# Designing a minibinder against a Bacillaceae STAS domain-containing protein

Target sequence: MKDYSEKINYAQYAIDELSVPVVRMTDEIGILPLVGDLDTKRAQHLMESALEKGSQYKLKWLILDLSAVPIIDTMVADQLFKVIAGLQLLGIEVFISGIRPEIAQTMVSLGIKTEEIRSFSSLHQAVQYTNLFTRSLI

Starting binder: SRLERFKRLFYEPLGGGPEDYDEEELEEEAEEMLELLGDIAYRALRIAVRHADDPEEKAEIAKNFARNMKKFRERRQ

Modelled complex:
């Protein structure tokens, strides 16, 4: 009888989903803040959350904030590339904030041209840039 | 197969076949995306179509996705 194991597995799935939320800044702009160590499991949940919420919310822009991610390895970088590529195929423009040079180099080595992905030193700068898309002129 | 399921996602919203896209070109783009990205391209399109409100939106998603696959390929050349 393994009801205990199944309840733990369900709770873990729920916790993982809550750990990688897409925050709506506007109707068309989302923010995906990552905090702490980014391993393969969290990167996979990132992928699912970003694609699901990007489609559900009809996002046009998503800010992927890496400011609080201290280390990223090659396997996690590959997963980030796939997340970004999937979003781009849906027509969602991805901005990166808080990216460090080694992460940027790894993404280039995986086939992402750095001039095709706008990056900012901080989330604040990325948000300010996106305000140009939400500001209405009469 | 994975490729055939991928191609059907374009045909179903467009009512049989892509009006604006060469079938051979679409197959080539789909094969490259599946080789490069594995399941992510298929999953992305399936998720987007699932969230569409009506058949017209599904067709628009499919057309836009095909256009973006072409752009993605061009960027890597």
């Amino acid at each position: 009888m393994k009801d205990y194991s199944e309840k733990i597995n369900y709770a873990q799935y729920a916790i993982d989903e809550l750990s990688v939320p897409v925050v709506r800044m506007t109707d068309e702009i989302g923010i995906l803040p990552l905090v702490g160590d980014l391993d393969t499991k969290r990167a996979q949940h990132l992928m699912e959350s970003a694609l699901e919420k990007g489609s559900q919310y009809k996002l046009k822009w998503l800010i992927l904030d890496l400011s609080a991610v201290p280390i990223i390895d090659t396997m996690v970088a590959d997963q980030l590339f796939k997340v970004i590529a999937g979003l781009q195929l849906l027509g969602i423009e991805v901005f990166i904030s808080g990216i460090r040079p080694e992460i940027a180099q790894t993404m280039v080595s995986l086939g992402i041209k750095t001039e095709e992905i706008r990056s900012f030193s901080s989330l604040h700068q990325a948000v300010q840039y996106t305000n140009l898309f939400t500001r209405s002129l009469i | 197969s994975r490729l055939e399921r991928f191609k059907r996602l374009f045909y179903e919203p467009l009512g049989g076949g892509p009006e604006d896209y060469d079938e051979e070109e679409l197959e080539e783009e789909a094969e490259e995306m599946l080789e490069l990205l594995g399941d992510i391209a298929y999953r992305a399109l399936r998720i987007a179509v699932r969230h569409a409100d009506d058949p017209e939106e599904k067709a628009e998603i499919a057309k836009n996705f095909a256009r973006n696959m072409k752009k993605f390929r061009e960027r890597r050349q």

All structures and binding effects here are computed, and would need experiments to confirm them.

## Alanine 52 to valine, glutamate 57 to methionine, phenylalanine 72 to leucine, arginine 75 to glutamine

In the starting binder, our first template, Glu57 pairs with target Lys58, Phe72 touches target Ala85 and Leu89, and Arg75 meets target Lys113 and Glu116. Ala52 has no steady partner. What do these substitutions do?

They are predicted to impair binding severely, leaving no reliable pose. No single substitution can be blamed.

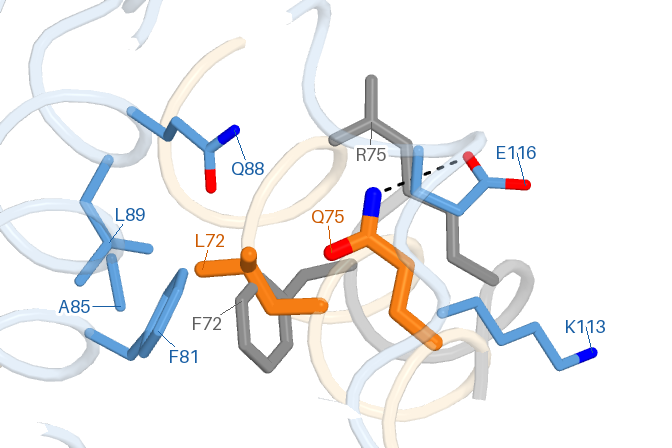
Phenylalanine 72 to leucine and arginine 75 to glutamine near target Leu89 and Glu116, with old side chains gray, new ones orange and target residues blue. Only one of the repeated predictions is pictured each time, with dashes for its possible hydrogen bonds; the text goes by what most predictions agree on, which may be fewer bonds.

## Isoleucine 40 to valine, alanine 44 to valine, alanine 48 to methionine, arginine 75 to valine

On the target, Ile40 touches Met47 and Lys82, Ala44 meets Leu51, Gly86 and Leu90, and Ala48 touches Leu90. What if they change alongside Arg75?

Predicted binding is greatly impaired, and the binder's placement becomes uncertain. Crowding around target Leu90 is one possibility.

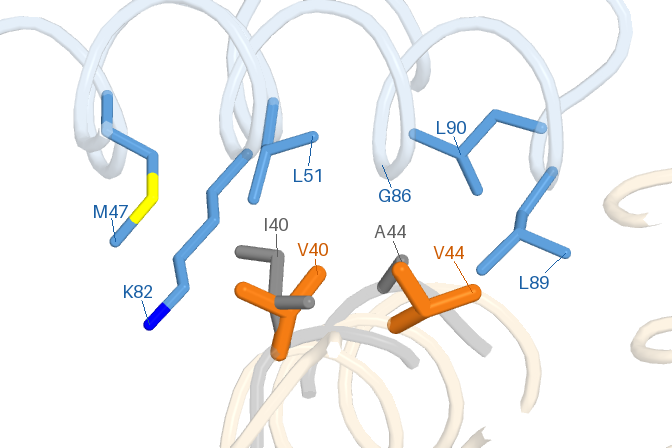
Alanine 44 and isoleucine 40 to valine, near target Leu51 and Lys82.

## Leucine 36 to alanine, alanine 44 to glycine, alanine 48 to methionine, histidine 51 to serine

Binder His51 hydrogen-bonds to target Glu52 and Lys58, both alanines touch target Leu90, and Leu36 lacks steady contacts. How does this variant fare?

It is predicted to impair binding sharply, with no convincing complex. Glycine may loosen the helix, though its effect is not isolated.

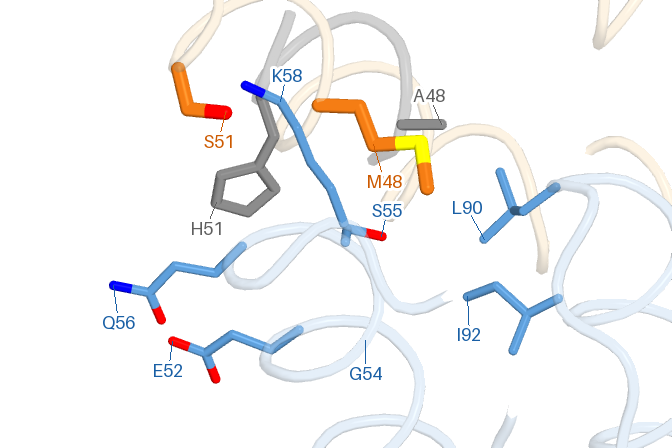
Histidine 51 to serine and alanine 48 to methionine, near target Glu52 and Leu90.

## Alanine 44 to histidine

What if only binder Ala44 changes, where it faces target Leu51, Gly86 and Leu90?

This alone greatly impairs predicted binding, and no dependable pose emerges. Glycine has no side chain, so the helices probably approach closely at Gly86, leaving room for a methyl group but not a ring.

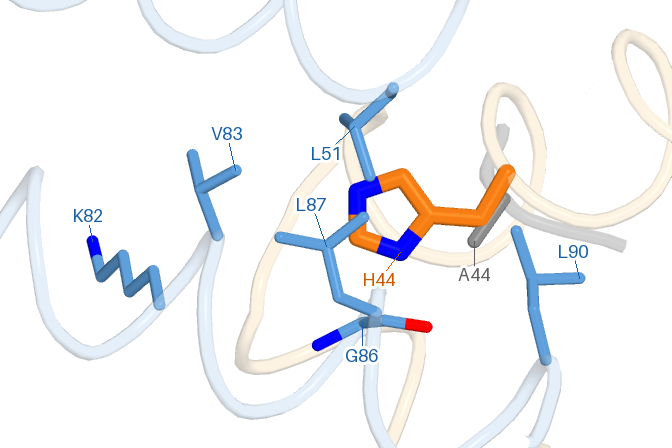
Alanine 44 to histidine, near target Leu51, Gly86 and Leu90.

## Leucine 37 to glycine, arginine 43 to leucine, alanine 44 to serine, arginine 76 to isoleucine

Binder Leu37 touches target Ala85, Arg43 pairs with target Glu48, and Arg76 grazes target Phe81. What follows from replacing them along with Ala44?

Binding is predicted to be badly impaired, with no trustworthy placement. Serine is small, but its polarity, or the removal of a leucine and a salt bridge, could be costly.

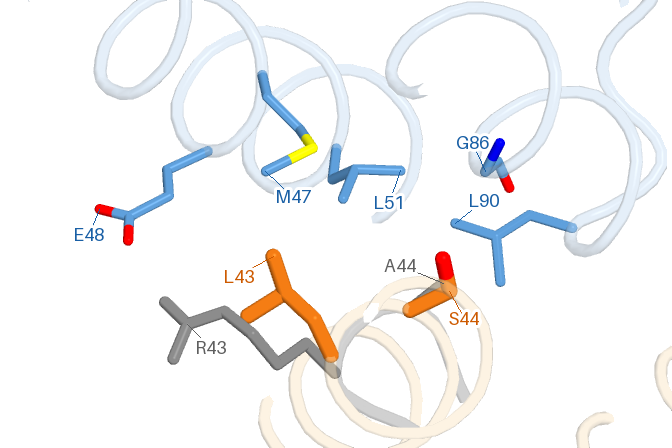
Alanine 44 to serine and arginine 43 to leucine, near target Leu51 and Glu48.

## Methionine 33 to glutamate, arginine 75 to histidine

Binder Met33 has no steady partner, while Arg75 reaches target Lys113 and Glu116. Does this pair help?

It is predicted to impair binding. Glu33 brushes target Leu89, His75 holds no lasting contact, and Leu37 leaves target Ala85. A charge beside hydrophobic Leu89 may contribute.

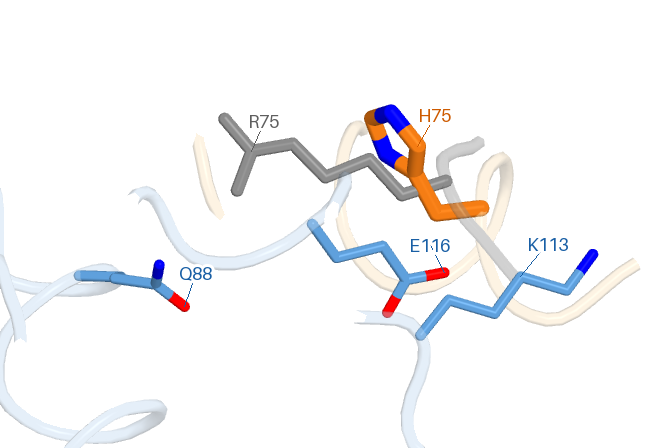
Arginine 75 to histidine, near target Lys113 and Glu116.

## Histidine 51 to serine, arginine 76 to histidine

Binder His51 engages target Glu52, Ser55, Gln56 and Lys58, whereas Arg76 skims target Phe81, Leu110 and Gly111. What comes of replacing both?

Predicted binding improves, and this variant becomes the template. Both new residues touch the target only lightly, Ala48 loses its packing against target Leu90, and Arg50 its salt bridge to target Glu52. The contacts do not explain the gain.

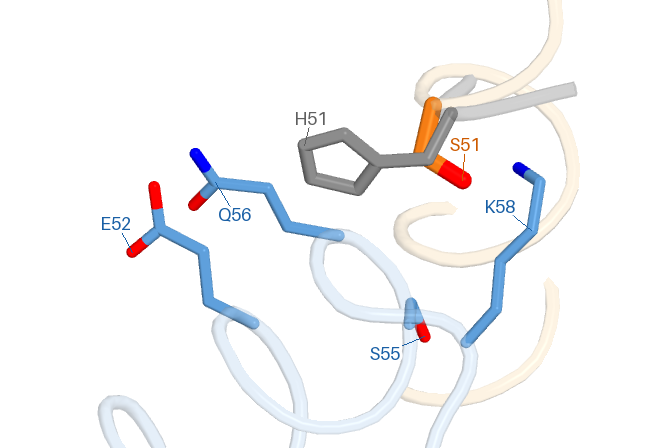
Histidine 51 to serine, near target Glu52 and Ser55.

## Alanine 44 to valine, arginine 75 to leucine

Binder Ala44 now touches target Leu51 and Leu90, and Arg75 has a backbone hydrogen bond with target Lys113. Do greasier residues suit them?

They are predicted to impair binding heavily. Val44 adds target Leu89, but the pose shifts, breaking contacts with target Ala85, Lys58 and Leu90 elsewhere, and Leu75 merely grazes target Glu116. Branched valine may wedge the helices apart.

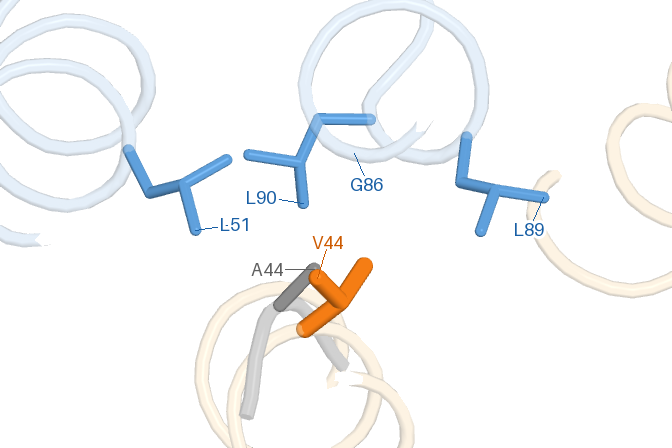
Alanine 44 to valine, near target Leu51, Leu89 and Leu90.

## Alanine 44 to arginine, phenylalanine 65 to leucine

Binder Ala44 and Phe65 share target Leu90, and Phe65 also covers target Leu89. How does this patch respond?

Modelled binding is severely impaired, with no credible pose. Burying a long, charged arginine among leucines is a plausible cause, though losing the ring could also matter.

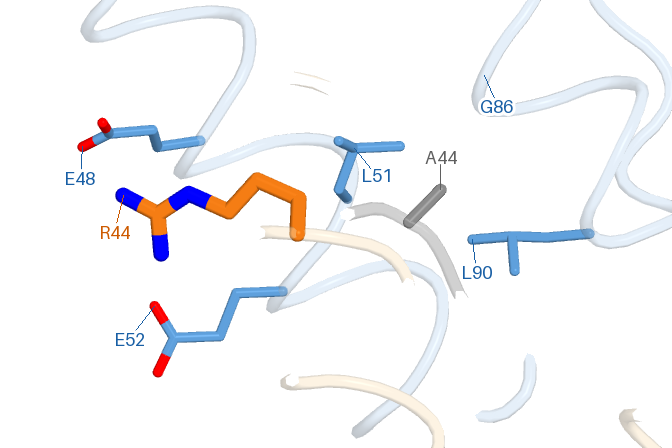
Alanine 44 to arginine, overlaid on the template's pose near target Leu51 and Leu90.

## Alanine 44 to phenylalanine, isoleucine 47 to tyrosine, alanine 48 to histidine, arginine 75 to asparagine

Binder Ala44 and Ile47 rest against target Leu51, Ala48 grazes target Leu90, and Arg75 bonds to target Lys113. What do the added rings bring?

The variant is predicted to impair binding greatly and cannot be placed reliably. The rings probably overfill this helix face.

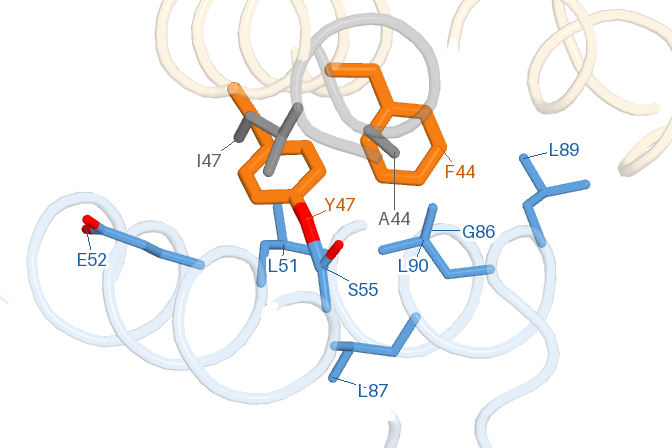
Alanine 44 to phenylalanine and isoleucine 47 to tyrosine, near target Leu51 and Glu52.

## Glutamate 57 to glutamine, methionine 69 to tryptophan

Binder Glu57 forms a salt bridge with target Lys58, and Met69 touches target Leu89. Is less charge and more bulk useful?

Together they impair predicted binding. Trp69 keeps Leu89 and Ala44 gains target Gly86, but Phe72 loses Leu89. Neutral Gln57 gives up the salt bridge, which may account for part of the cost.

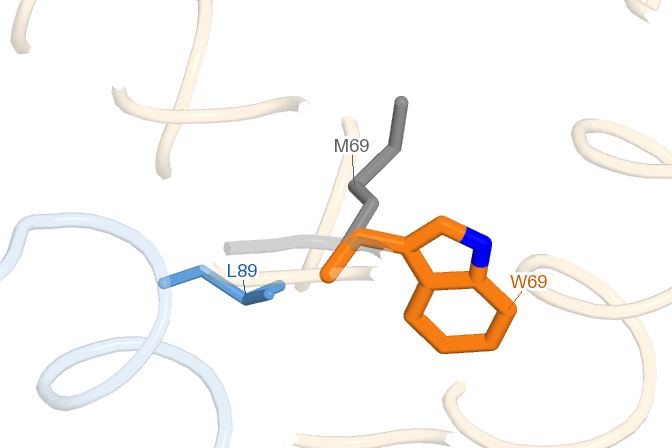
Methionine 69 to tryptophan, beside target Leu89.

## Leucine 37 to phenylalanine

Binder Leu37 lies against target Phe81 and Ala85. How does an aromatic ring compare?

It is predicted to impair binding strongly. Phe37 retains only Ala85, which binder Phe72 loses, despite gains elsewhere against target Glu48, Gly86 and Leu90. Leucine's shape seems to fit better than a flat ring.

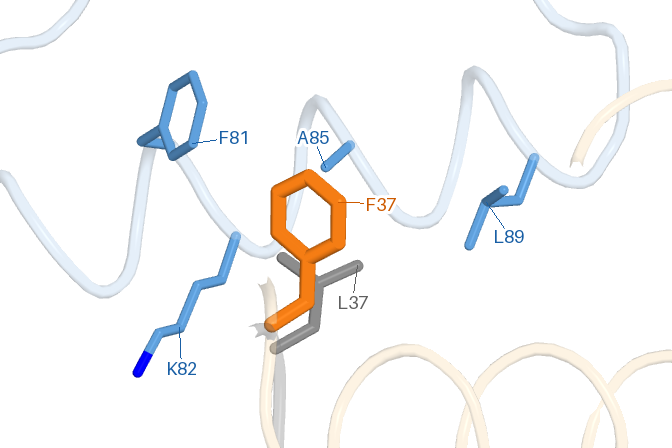
Leucine 37 to phenylalanine, near target Phe81 and Ala85.

## Phenylalanine 65 to tryptophan

Binder Phe65 covers target Leu89 and Leu90. What about a larger ring?

Predicted binding is drastically impaired, leaving the pose unresolved. The space beside these leucines is probably too tight for tryptophan.

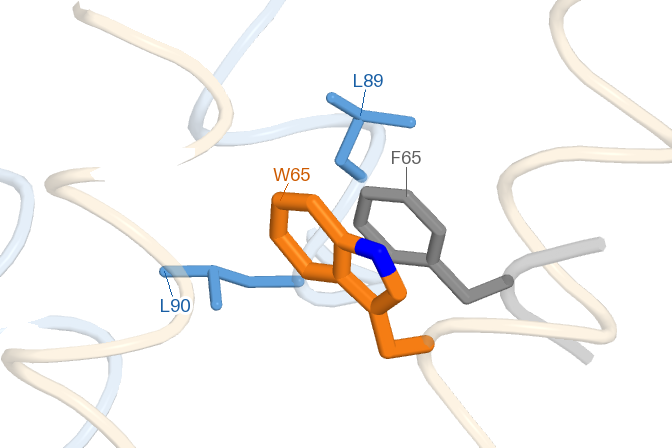
Phenylalanine 65 to tryptophan, near target Leu89 and Leu90.

## Isoleucine 40 to threonine

Binder Ile40 contacts target Met47, Leu51 and Lys82. Does a smaller, more polar residue suit this spot?

The substitution is predicted to improve binding and joins the template. Thr40 keeps only Lys82, so added contacts cannot be the reason. Its hydroxyl may sit more comfortably near the charged lysine, or its size may ease crowding.

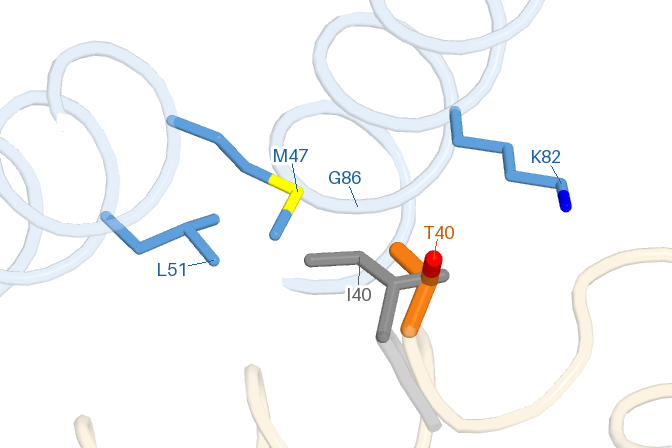
Isoleucine 40 to threonine, near target Met47, Leu51 and Lys82.

## Tyrosine 11 to phenylalanine, glutamate 24 to glycine, methionine 33 to alanine, serine 51 to histidine

Binder Met33 now touches target Leu89 and Ser51 brushes target Ser55, while Tyr11 and Glu24 lack steady contacts. What happens when histidine returns in this company?

The combination greatly impairs predicted binding. His51 and Arg50 regain target Glu52, but Ala33 misses Leu89 and Leu37 loses target Phe81. Lost packing, or a helix weakened by glycine, may outweigh the polar gains.

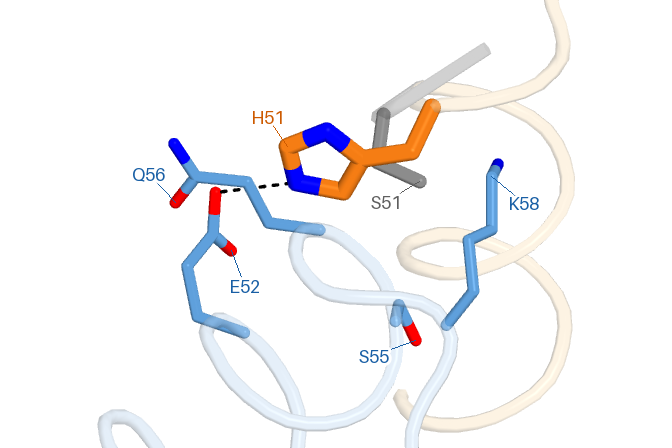
Serine 51 to histidine, near target Glu52, Gln56 and Lys58.

## Glutamate 29 to leucine, alanine 30 to isoleucine, leucine 36 to valine, serine 51 to histidine

Binder Glu29, Ala30 and Leu36 have no steady target partners, and Ser51 brushes target Ser55. How does histidine fare with these changes?

This variant is predicted to improve binding and becomes the template. His51 and Arg50 again engage target Glu52. Val36, Leu37 and Ala48 gain target Phe81, Lys82 and Leu90 respectively, though Phe72 leaves target Leu89. Better packing may complement the polar contacts, but no substitution can take sole credit.

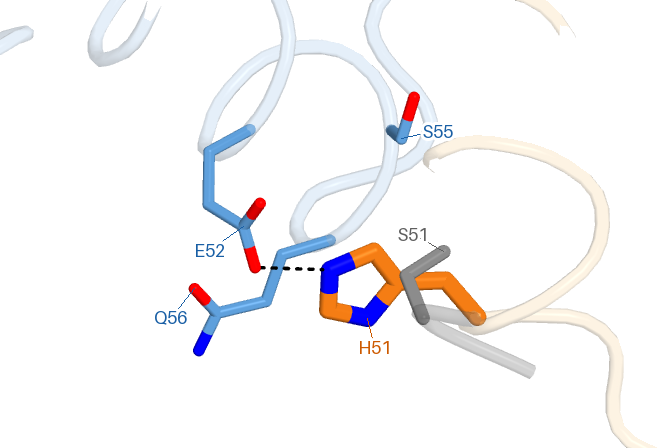
Serine 51 to histidine, near target Glu52, Ser55 and Gln56.

## Alanine 44 to methionine, methionine 69 to phenylalanine

Binder Ala44 meets target Leu51, Gly86 and Leu90, and Met69 touches target Leu89. What do a flexible chain and a ring do here?

They are predicted to impair binding severely. Met44 reaches target Met47, Val83 and Leu87, and Phe69 keeps Leu89. However, binder Met33 and Leu37 lose contacts, suggesting that the extra bulk displaces their helix.

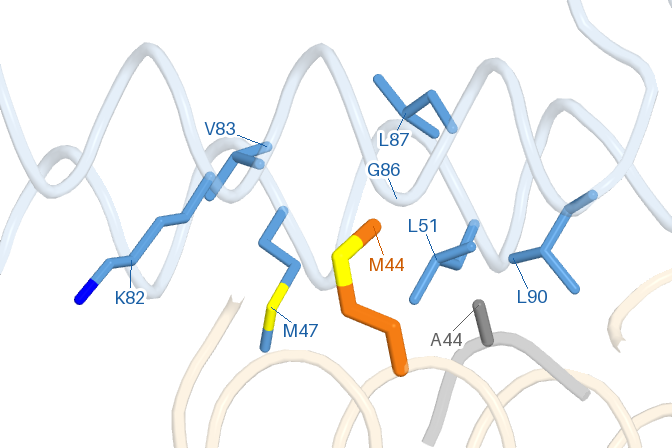
Alanine 44 to methionine, near target Met47, Val83 and Leu87.

## What this target wants from a binder

The best design carries glutamate 29 to leucine, alanine 30 to isoleucine, leucine 36 to valine, isoleucine 40 to threonine and arginine 76 to histidine. Together they are predicted to improve binding greatly over the start.

Final sequence: SRLERFKRLFYEPLGGGPEDYDEEELEELIEEMLEVLGDTAYRALRIAVRHADDPEEKAEIAKNFARNMKKFRERHQ

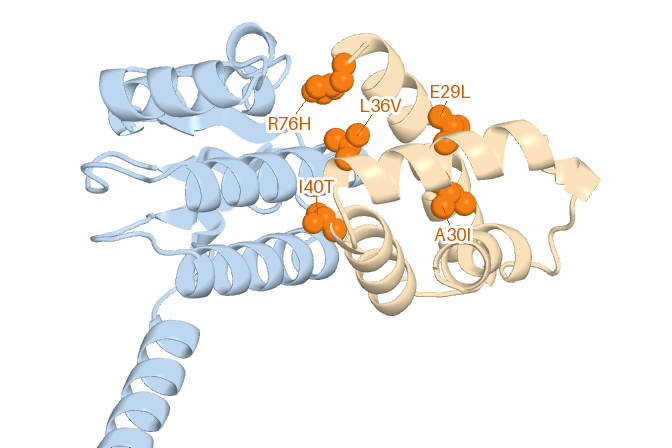
The final complex, with the target pale blue, the binder pale orange and side chains that differ from the start as orange spheres.

The predictions favor closely fitted hydrophobic packing. Binder position 44 prefers alanine against target Leu51, Gly86 and Leu90: every variant replacing it fares far worse, although only histidine is tested alone. Leu37, Val36 and Phe72 cover the target's Phe81 and Ala85 patch, while Met33, Phe65 and Met69 surround target Leu89. At position 40, threonine is favored over isoleucine beside target Lys82.

Around this core, binder Arg43, Arg50 and Arg75 pair with target Glu48, Glu52 and Glu116, and binder Glu57 with target Lys58. Binder His51 adds a hydrogen bond, though its value appears to depend on context. The predictions favor keeping this charge pattern broadly intact while avoiding bulk at position 44, phenylalanine at 37 and tryptophan at 65.